Design review of a minibinder against a Fis family transcriptional regulator

The target is a Fis family transcriptional regulator from an unclassified Noviherbaspirillum, and the sequence used here may be a single domain of it. The site takes in the target's N-terminal strand and two helices, offering backbone hydrogen bonds, exposed aromatic rings and many lysines and arginines.

Target sequence: MQVHFISNEFFLSPSLHDHLSKRLQFAFVSLQNKIATVSVRLRDLNGPKGGRDMLCQVSVVIPGRPKLLVKDIQEDMYAAIDSAVKRASYRASRIIARQRQAVRKITRPVINEEVDPE

Starting binder, 72 residues: QIFFSNLEMLTFEEMFKKYGKDYEEMQEMYLEMKEMVEEDEVDDEDEEEDKEEFLQMLKEQLEAVEKFKKQQ

Computed backbone of the complex, before any changes:
């Protein structure tokens, strides 16, 4: 699994870089064999004006699936990272599980077709 | 100004070697993820199974953290 950090108009301090790196390691260590790429984009939407304006965007590329995109905006970039990374890991896990289900449905006999309850 | 960097992903054992003294932070994050997932309401049996698979993964990760903590 390749991991890229992209910071646009936002200084990625060594402390924040370490935090982001740890959170990604923890969240994706068990999924990494099923994922091609994770990209994290950090941006300050309003600069010094303040408010809820720190964007963390996590992009996950899973082979054979459309790109997964998770955004989180908080007053604090640490909080935005924490939320976006956890949500991206969970969403990625569900996509991977659904891929296994889709393969099972393709390889299963049609005789196990579900019938609507009445 | 655009800044780029890369992260080298570690195996589970390598992660514990590098971040093992941060096991409380690992536990906290995995417990936060568990709570987030438990609050997610799903109506589909397949989605419930997917949710349970993720919760089982978190349980195994928490058990691994405890095992590593005892080796410290």
């Amino acid at each position: 699994m390749q991991v890229h950090f992209i910071s646009n108009e936002f200084f990625l301090s060594p402390s924040l870089h370490d935090h982001l790196s740890k959170r990604l390691q923890f969240a994706f260590v068990s999924l990494q064999n099923k994922i091609a790429t994770v990209s994290v984009r950090l941006r300050d939407l309003n600069g010094p004006k303040g408010g809820r304006d720190m964007l963390c965007q996590v992009s996950v590329v899973i082979p054979g699936r459309p790109k997964l995109l998770v955004k989180d905006i908080q007053e604090d970039m640490y909080a935005a990272i924490d939320s976006a990374v956890k949500r991206a890991s969970y969403r990625a896990s569900r996509i991977i599980a659904r891929q296994r289900q889709a393969v099972r449905k393709i390889t299963r006999p049609v005789i196990n077709e579900e019938v609507d309850p009445e | 100004q655009i800044f780029f960097s890369n992260l080298e992903m570690l195996t589970f054992e390598e992660m514990f070697k590098k971040y093992g003294k941060d096991y409380e932070e690992m536990q906290e994050m995995y417990l936060e993820m568990k709570e987030m997932v438990e609050e997610d309401e799903v109506d589909d049996e397949d989605e419930e199974e997917d949710k349970e698979e993720f919760l089982q993964m978190l349980k195994e990760q928490l058990e691994a953290v405890e095992k590593f903590k005892k080796q410290q």

The binder's N-terminal strand pairs with the target's, and the loop after it lies against target Gln25 and Phe28. The binder's first two helices gather around target Phe26, with the second continuing to Lys86 and Tyr90. Its third helix brings acidic side chains to target Arg94, Arg100 and Lys105.

All structures and binding outcomes here are computed, and none is measured. Each variant is compared with its parent, the best design up to that point.

M29F is predicted to bind more strongly than the parent. Methionine at this position in the binder's second helix rests against target Arg23, Phe26 and Ala27. Phenylalanine keeps those neighbours and also reaches target Lys86, while binder Glu25 gains a salt bridge to target Arg23. The broad, rigid ring probably fills the space between the two target helices better. This variant becomes the parent.

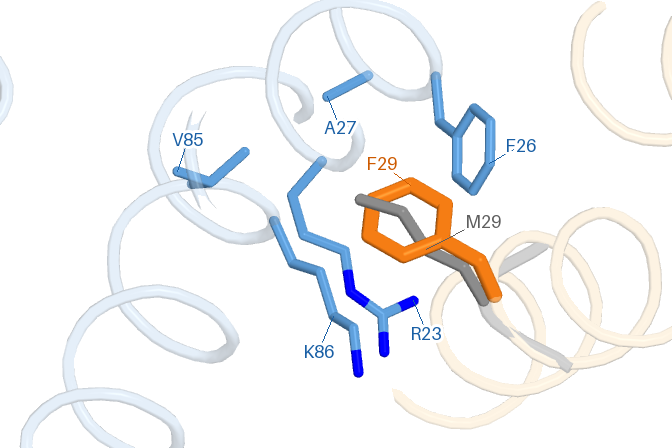
M29F, with the old side chain in gray, the new one in orange, and target Arg23, Phe26, Ala27 and Lys86 in blue. Each close-up shows one of several predicted models, with close polar atoms joined by dashes; the text counts only contacts that most of the models share.

Scoring F29H/K51S suggests far poorer binding to the target. Histidine still meets target Phe26, Ala27 and Lys86 but loses Arg23, and binder Phe54 slips off target Ser89. Binder position 51, in the third helix, only grazes the target with either side chain. A smaller, polar ring in a largely nonpolar space is the likelier cause, though the two swaps are not separated. The parent stays.

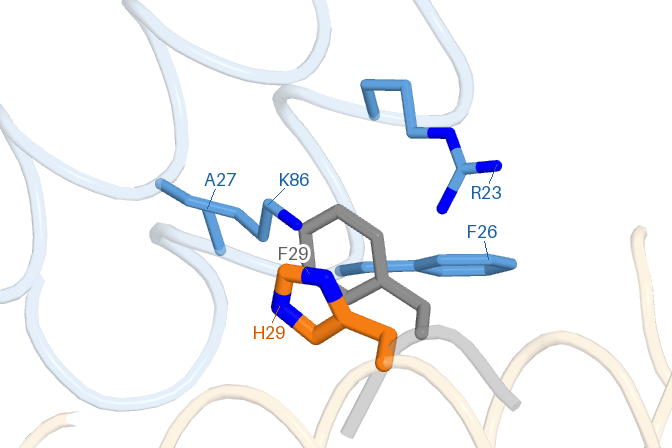
F29H beside target Arg23, Phe26, Ala27 and Lys86.

Put simply, E25L is expected to leave the binder sticking about as tightly as before. In the binder's second helix, glutamate forms salt bridges with target Lys22 and Arg23, whereas leucine leans on target Arg23 and Phe26. New nonpolar contact may roughly repay the lost charge pairing. The swap is not kept.

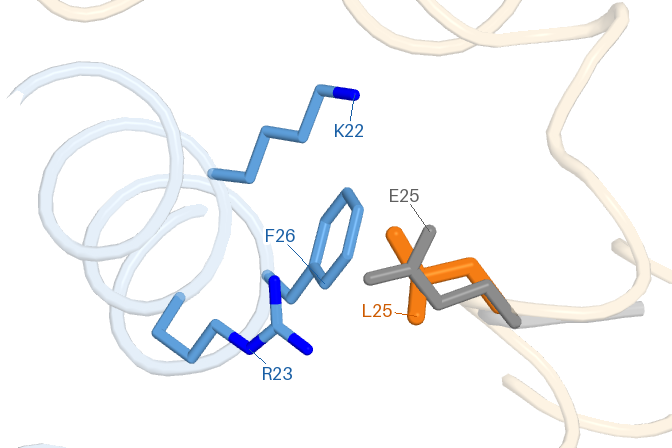
E25L with target Lys22, Arg23 and Phe26.

Against the parent, F29I gives weaker predicted binding. Isoleucine holds on to target Arg23 and Phe26 but falls short of Ala27 and Lys86, and binder Glu32 replaces Glu25 as the partner of target Arg23. A short, branched side chain apparently cannot span the two helices, so hydrophobicity alone seems insufficient here. Binder Phe29 remains.

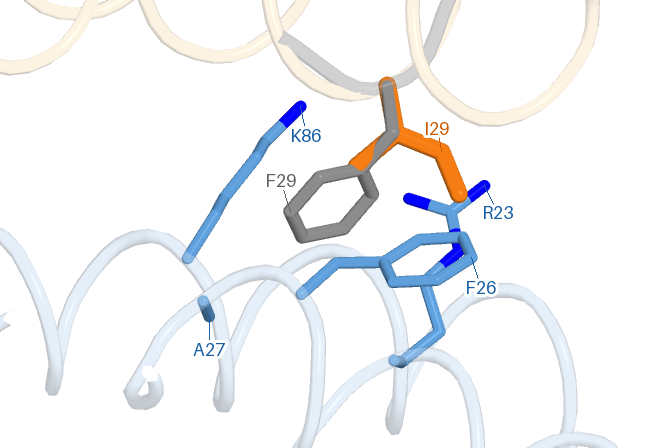
F29I among target Arg23, Phe26, Ala27 and Lys86.

Scoring E8D suggests essentially unchanged binding. This binder loop residue hydrogen bonds to target Gln25 through its backbone, and aspartate does the same. Shortening the side chain while keeping its charge would be expected to matter little to such a bond. The parent is retained.

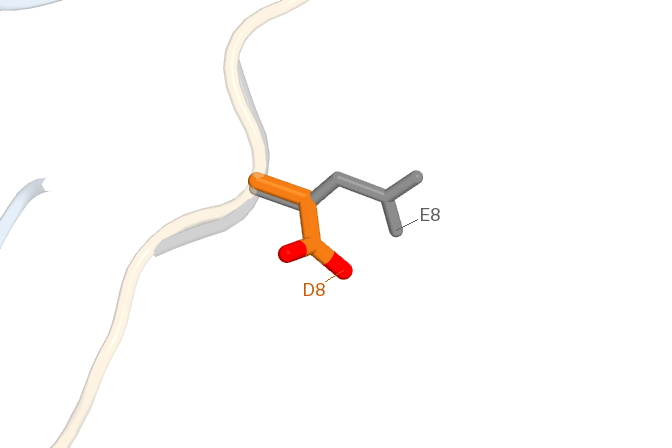
E8D in the binder, with no target residue close enough to be drawn.

With F3Y, the binder is predicted to hold the target much as before. Either residue, sitting in the binder's strand, pairs backbone to backbone with target Ser7. Tyrosine adds some packing against that serine, evidently too little to register, and is not carried forward.

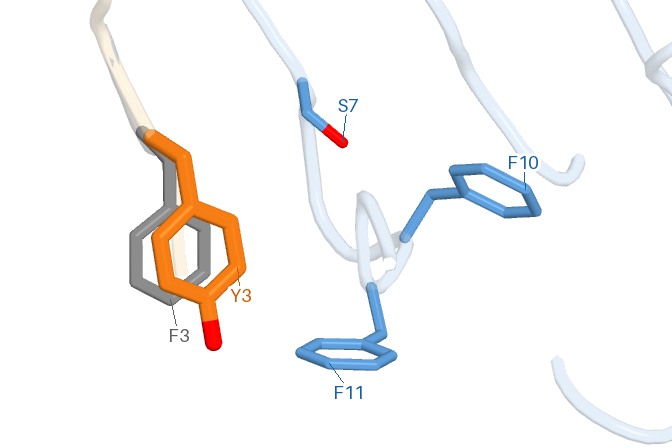
F3Y near target Ser7, Phe10 and Phe11.

Y30A/E49Y is modelled as a weaker binder than the parent. Tyr30, in the binder's second helix, lies against target Phe26 and hydrogen bonds to its backbone. Alanine keeps some contact but cannot make the bond, and binder Tyr19 also loses touch with target Phe26. Binder position 49, in the third helix, merely brushes target Gln101 before and after. That points to Y30A, without isolating it. Both swaps are dropped.

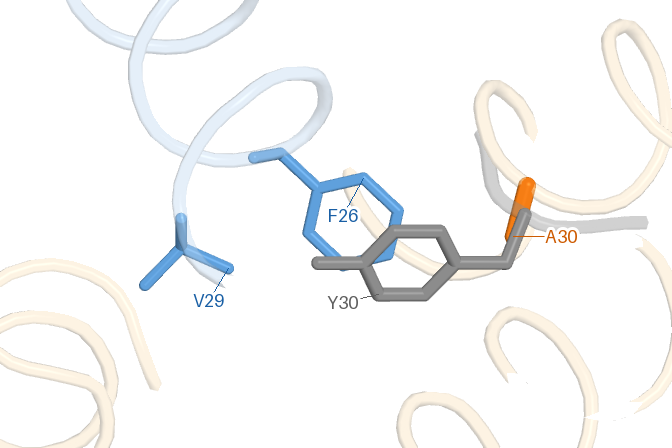
Y30A next to target Phe26 and Val29.

Scoring E25R/E47D suggests binding on a par with the parent. Binder Arg25 gives up the salt bridges to target Lys22 and Arg23 and makes almost no contact. In the third helix, binder Asp47 keeps the bridge to target Arg94 and adds one to Arg98. A loss and a gain may cancel, or both may be small. Neither swap is adopted.

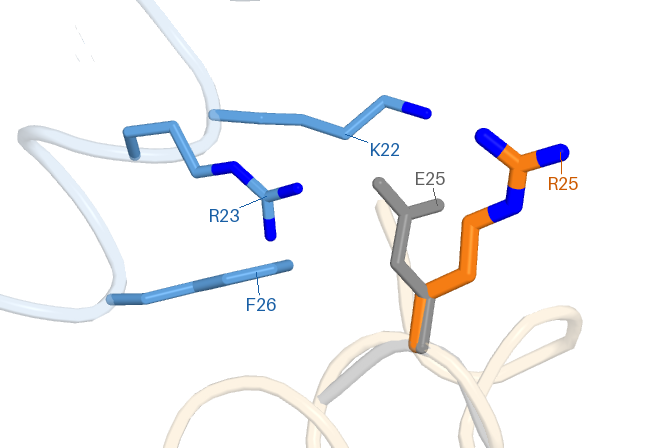
E25R alongside target Lys22, Arg23 and Phe26.

Put simply, D50E is predicted to make the binder stick more tightly. Aspartate in the binder's third helix sits against target Arg94 and Ala97, with a salt bridge to Arg98 and a hydrogen bond to Gln101. Glutamate gives up that hydrogen bond but pairs with both arginines and packs along Arg98 as well. Its extra methylene probably supplies the reach this basic patch needs. This variant becomes the parent.

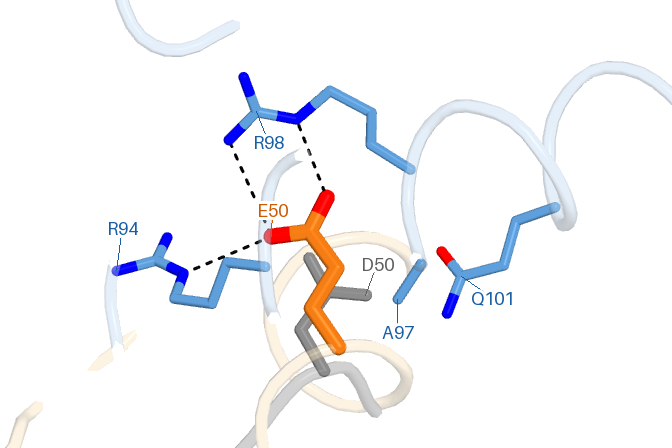
D50E with target Arg94, Ala97, Arg98 and Gln101.

D46K and the parent are about equivalent in computed binding. The swap, in the binder's third helix, replaces a salt bridge to target Lys105 with two positive charges close together. The contacts would suggest a penalty and do not explain its absence, although solvent may screen these flexible side chains. The binder keeps Asp46.

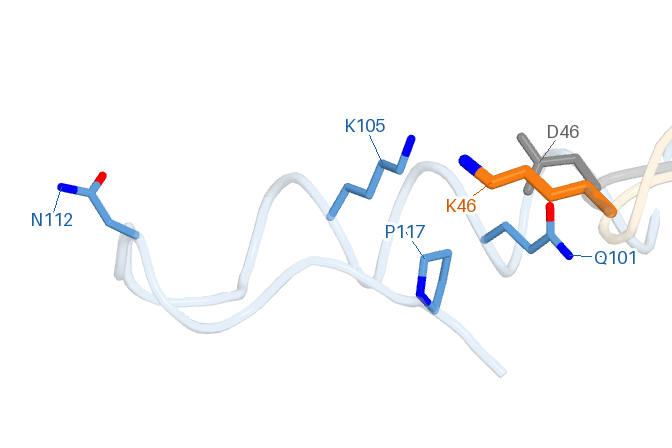
D46K near target Gln101 and Lys105.

Scoring M15W suggests poorer binding. Methionine in the binder's first helix fits against target Gln25, Phe26 and Val29. Tryptophan loses Val29, and neighbouring binder Tyr19 comes away from target Lys22, Gln25 and Phe26. The bulky indole seems to displace that tyrosine, at a cost that a new salt bridge from binder Asp22 to target Lys22 does not cover. The parent stays.

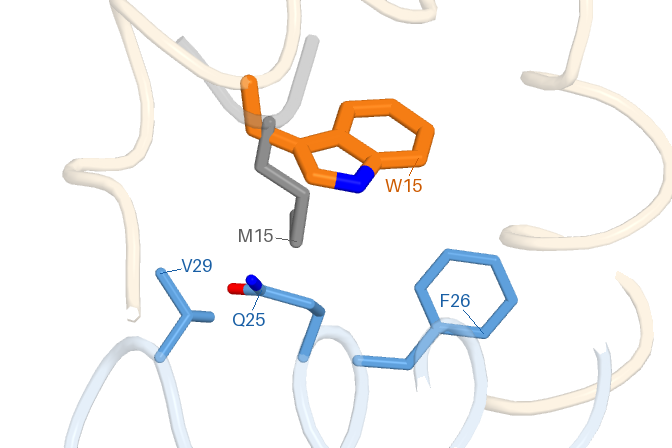
M15W against target Gln25, Phe26 and Val29.

E25W is expected to make the binder stick less tightly. Tryptophan lies across target Lys22, Arg23 and Phe26 but forfeits the glutamate's salt bridges. The earlier leucine and arginine variants lose those bridges too without a clear cost, so the size or shape of the indole is the more plausible problem. The swap is discarded.

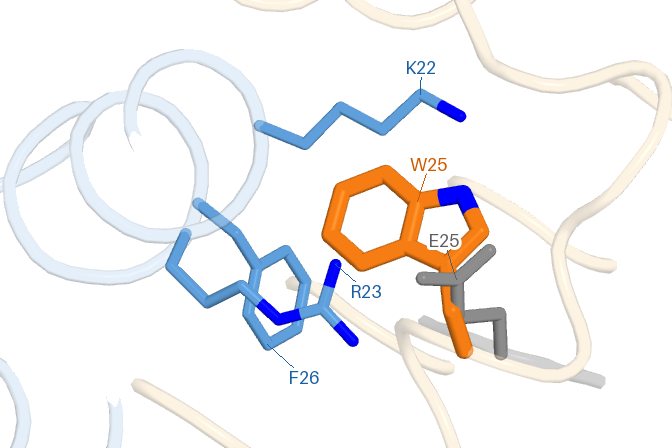
E25W beside target Lys22, Arg23 and Phe26.

Compared with the parent, E47L has weaker predicted binding. The binder's glutamate forms a salt bridge with target Arg94, while leucine scarcely reaches either Arg94 or Arg98. Since aspartate is tolerated here in E25R/E47D, negative charge appears to matter more than side chain length. Binder Glu47 is retained.

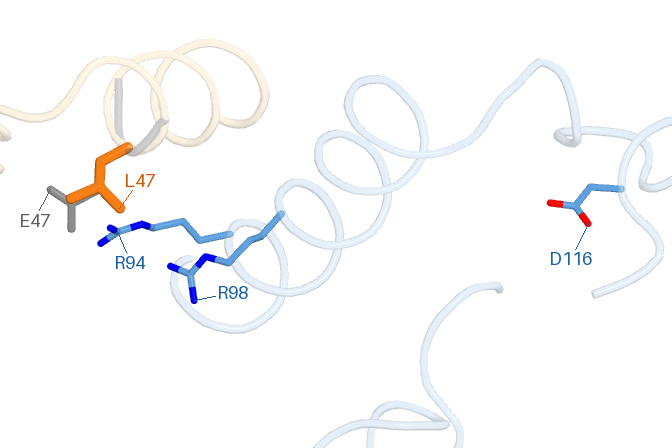
E47L with target Arg94, Arg98 and Asp116.

Scoring M9L points to poorer binding. From the loop after the binder's strand, methionine nestles among target Met1, Val3, Gln25, Phe28 and Gln32. Leucine loses Val3, and binder Phe4 shifts from target Ile6 to His4. An unbranched, flexible chain probably reaches further into this gap between the target's strand and helix. The binder keeps Met9.

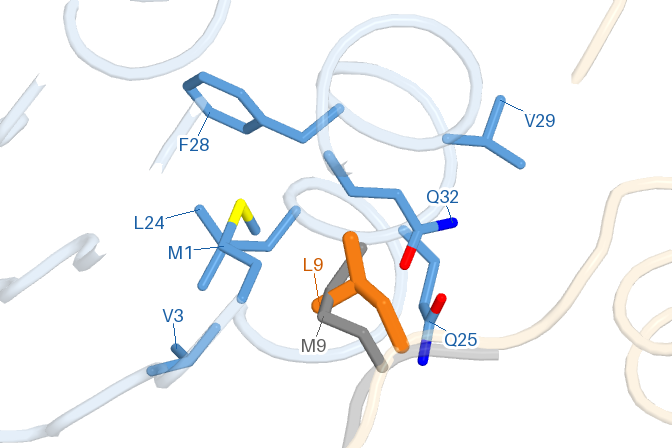
M9L among target Met1, Val3, Gln25, Phe28 and Gln32.

In short, E53Q should leave the modelled grip on the target about as it is. Glutamate in the binder's third helix touches target Ala97 and forms a salt bridge with Arg100. Glutamine instead makes a hydrogen bond to that arginine, which seems an adequate substitute. The parent is unchanged.

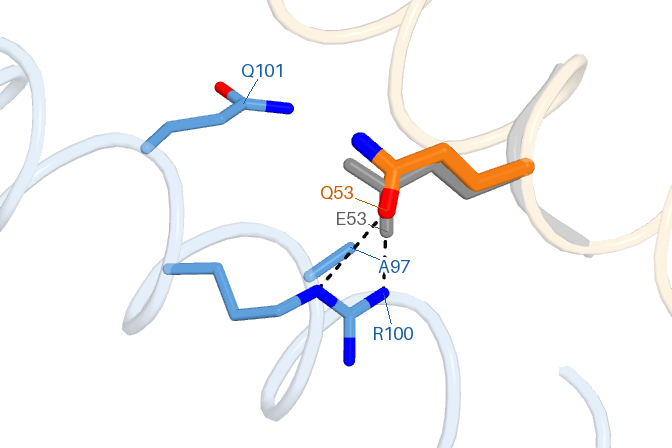
E53Q next to target Ala97, Arg100 and Gln101.

L7I/F54V is predicted to bind more strongly than the parent. In the binder's strand, isoleucine preserves the backbone pairing with target Val3 and the packing against Val3, Phe5 and Ser21, but loses Leu24. In the third helix, valine stays on target Tyr90 and Ser93 and trades Ser89 for Arg94. Binder Met33 also gains contact with target Tyr90, and binder Glu49 a backbone hydrogen bond to target Gln101. Isoleucine's preference for strands may help, as may closer seating of the helices around a smaller residue, but neither swap can be credited alone. Both pass into the new parent.

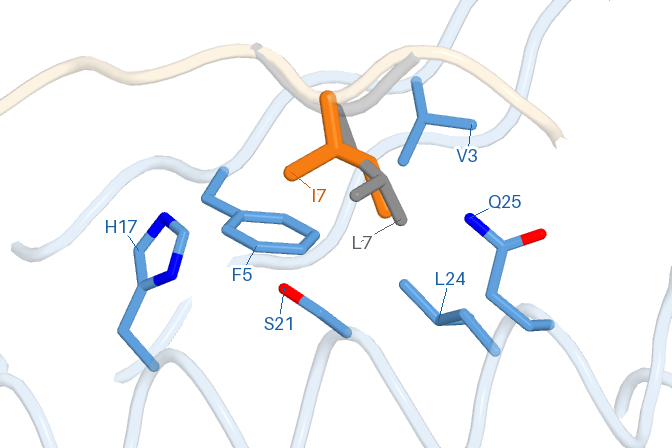
L7I with target Val3, Phe5, Ser21 and Leu24.

Scoring F12M/V54F suggests little change in binding. Methionine in the binder's first helix touches target Val29 just as phenylalanine does. Restoring binder Phe54 recovers target Ser89 in place of Arg94 and undoes the contacts just gained by binder Met33 and Glu49. This hints that L7I matters more in the preceding pair, although F12M could be masking a cost of V54F. The parent stays.

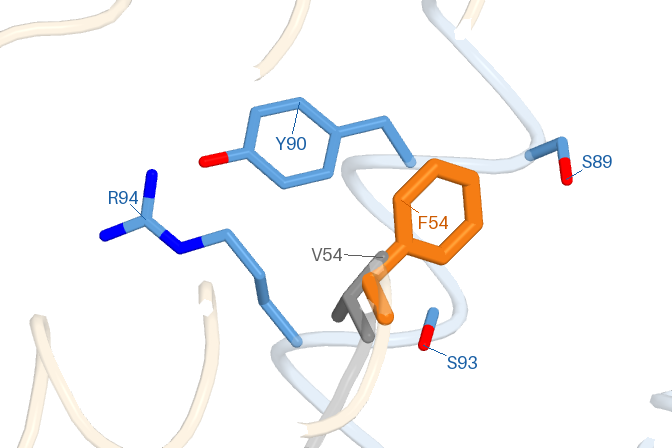
V54F beside target Ser89, Tyr90, Ser93 and Arg94.

The best design overall is L7I/M29F/D50E/F54V. Its predicted binding is far better than that of the starting binder, and its interface is modelled with confidence.

Final sequence: QIFFSNIEMLTFEEMFKKYGKDYEEMQEFYLEMKEMVEEDEVDDEDEEEEKEEVLQMLKEQLEAVEKFKKQQ

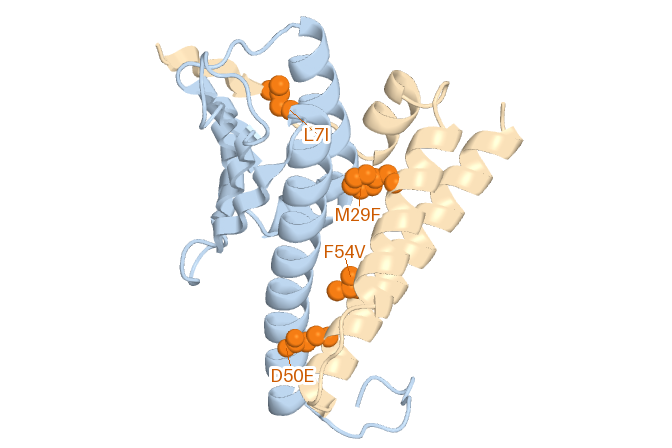
The final complex, with the target in pale blue, the binder in pale orange and the side chains that differ from the start as orange spheres.

The predictions favor a binder that pairs with the target's N-terminal strand, packs closely around target Phe26 and Tyr90, and brings acids to target Arg94 and Arg98. Along the strand and loop, binder positions 3 and 8 bond through the backbone and accept conservative swaps. Binder position 7 suits isoleucine, at least alongside Val54, and position 9 does better with methionine than with leucine.

In the middle of the site, the models favor phenylalanine at binder position 29, where it spans both target helices. Methionine and isoleucine do less well, and the variant carrying histidine does far worse. Binder Met15 is worth keeping, as is probably Tyr30 with its hydrogen bond to the target backbone. Tryptophan is best avoided at binder positions 15 and 25, while position 54 appears to accept either valine or phenylalanine.

Facing the target's arginines, the predictions favor glutamate at binder position 50 and an acid rather than leucine at position 47. The salt bridges from binder positions 25, 46 and 53 can each be given up with little predicted change, so the charges to protect first are those that meet target Arg94 and Arg98.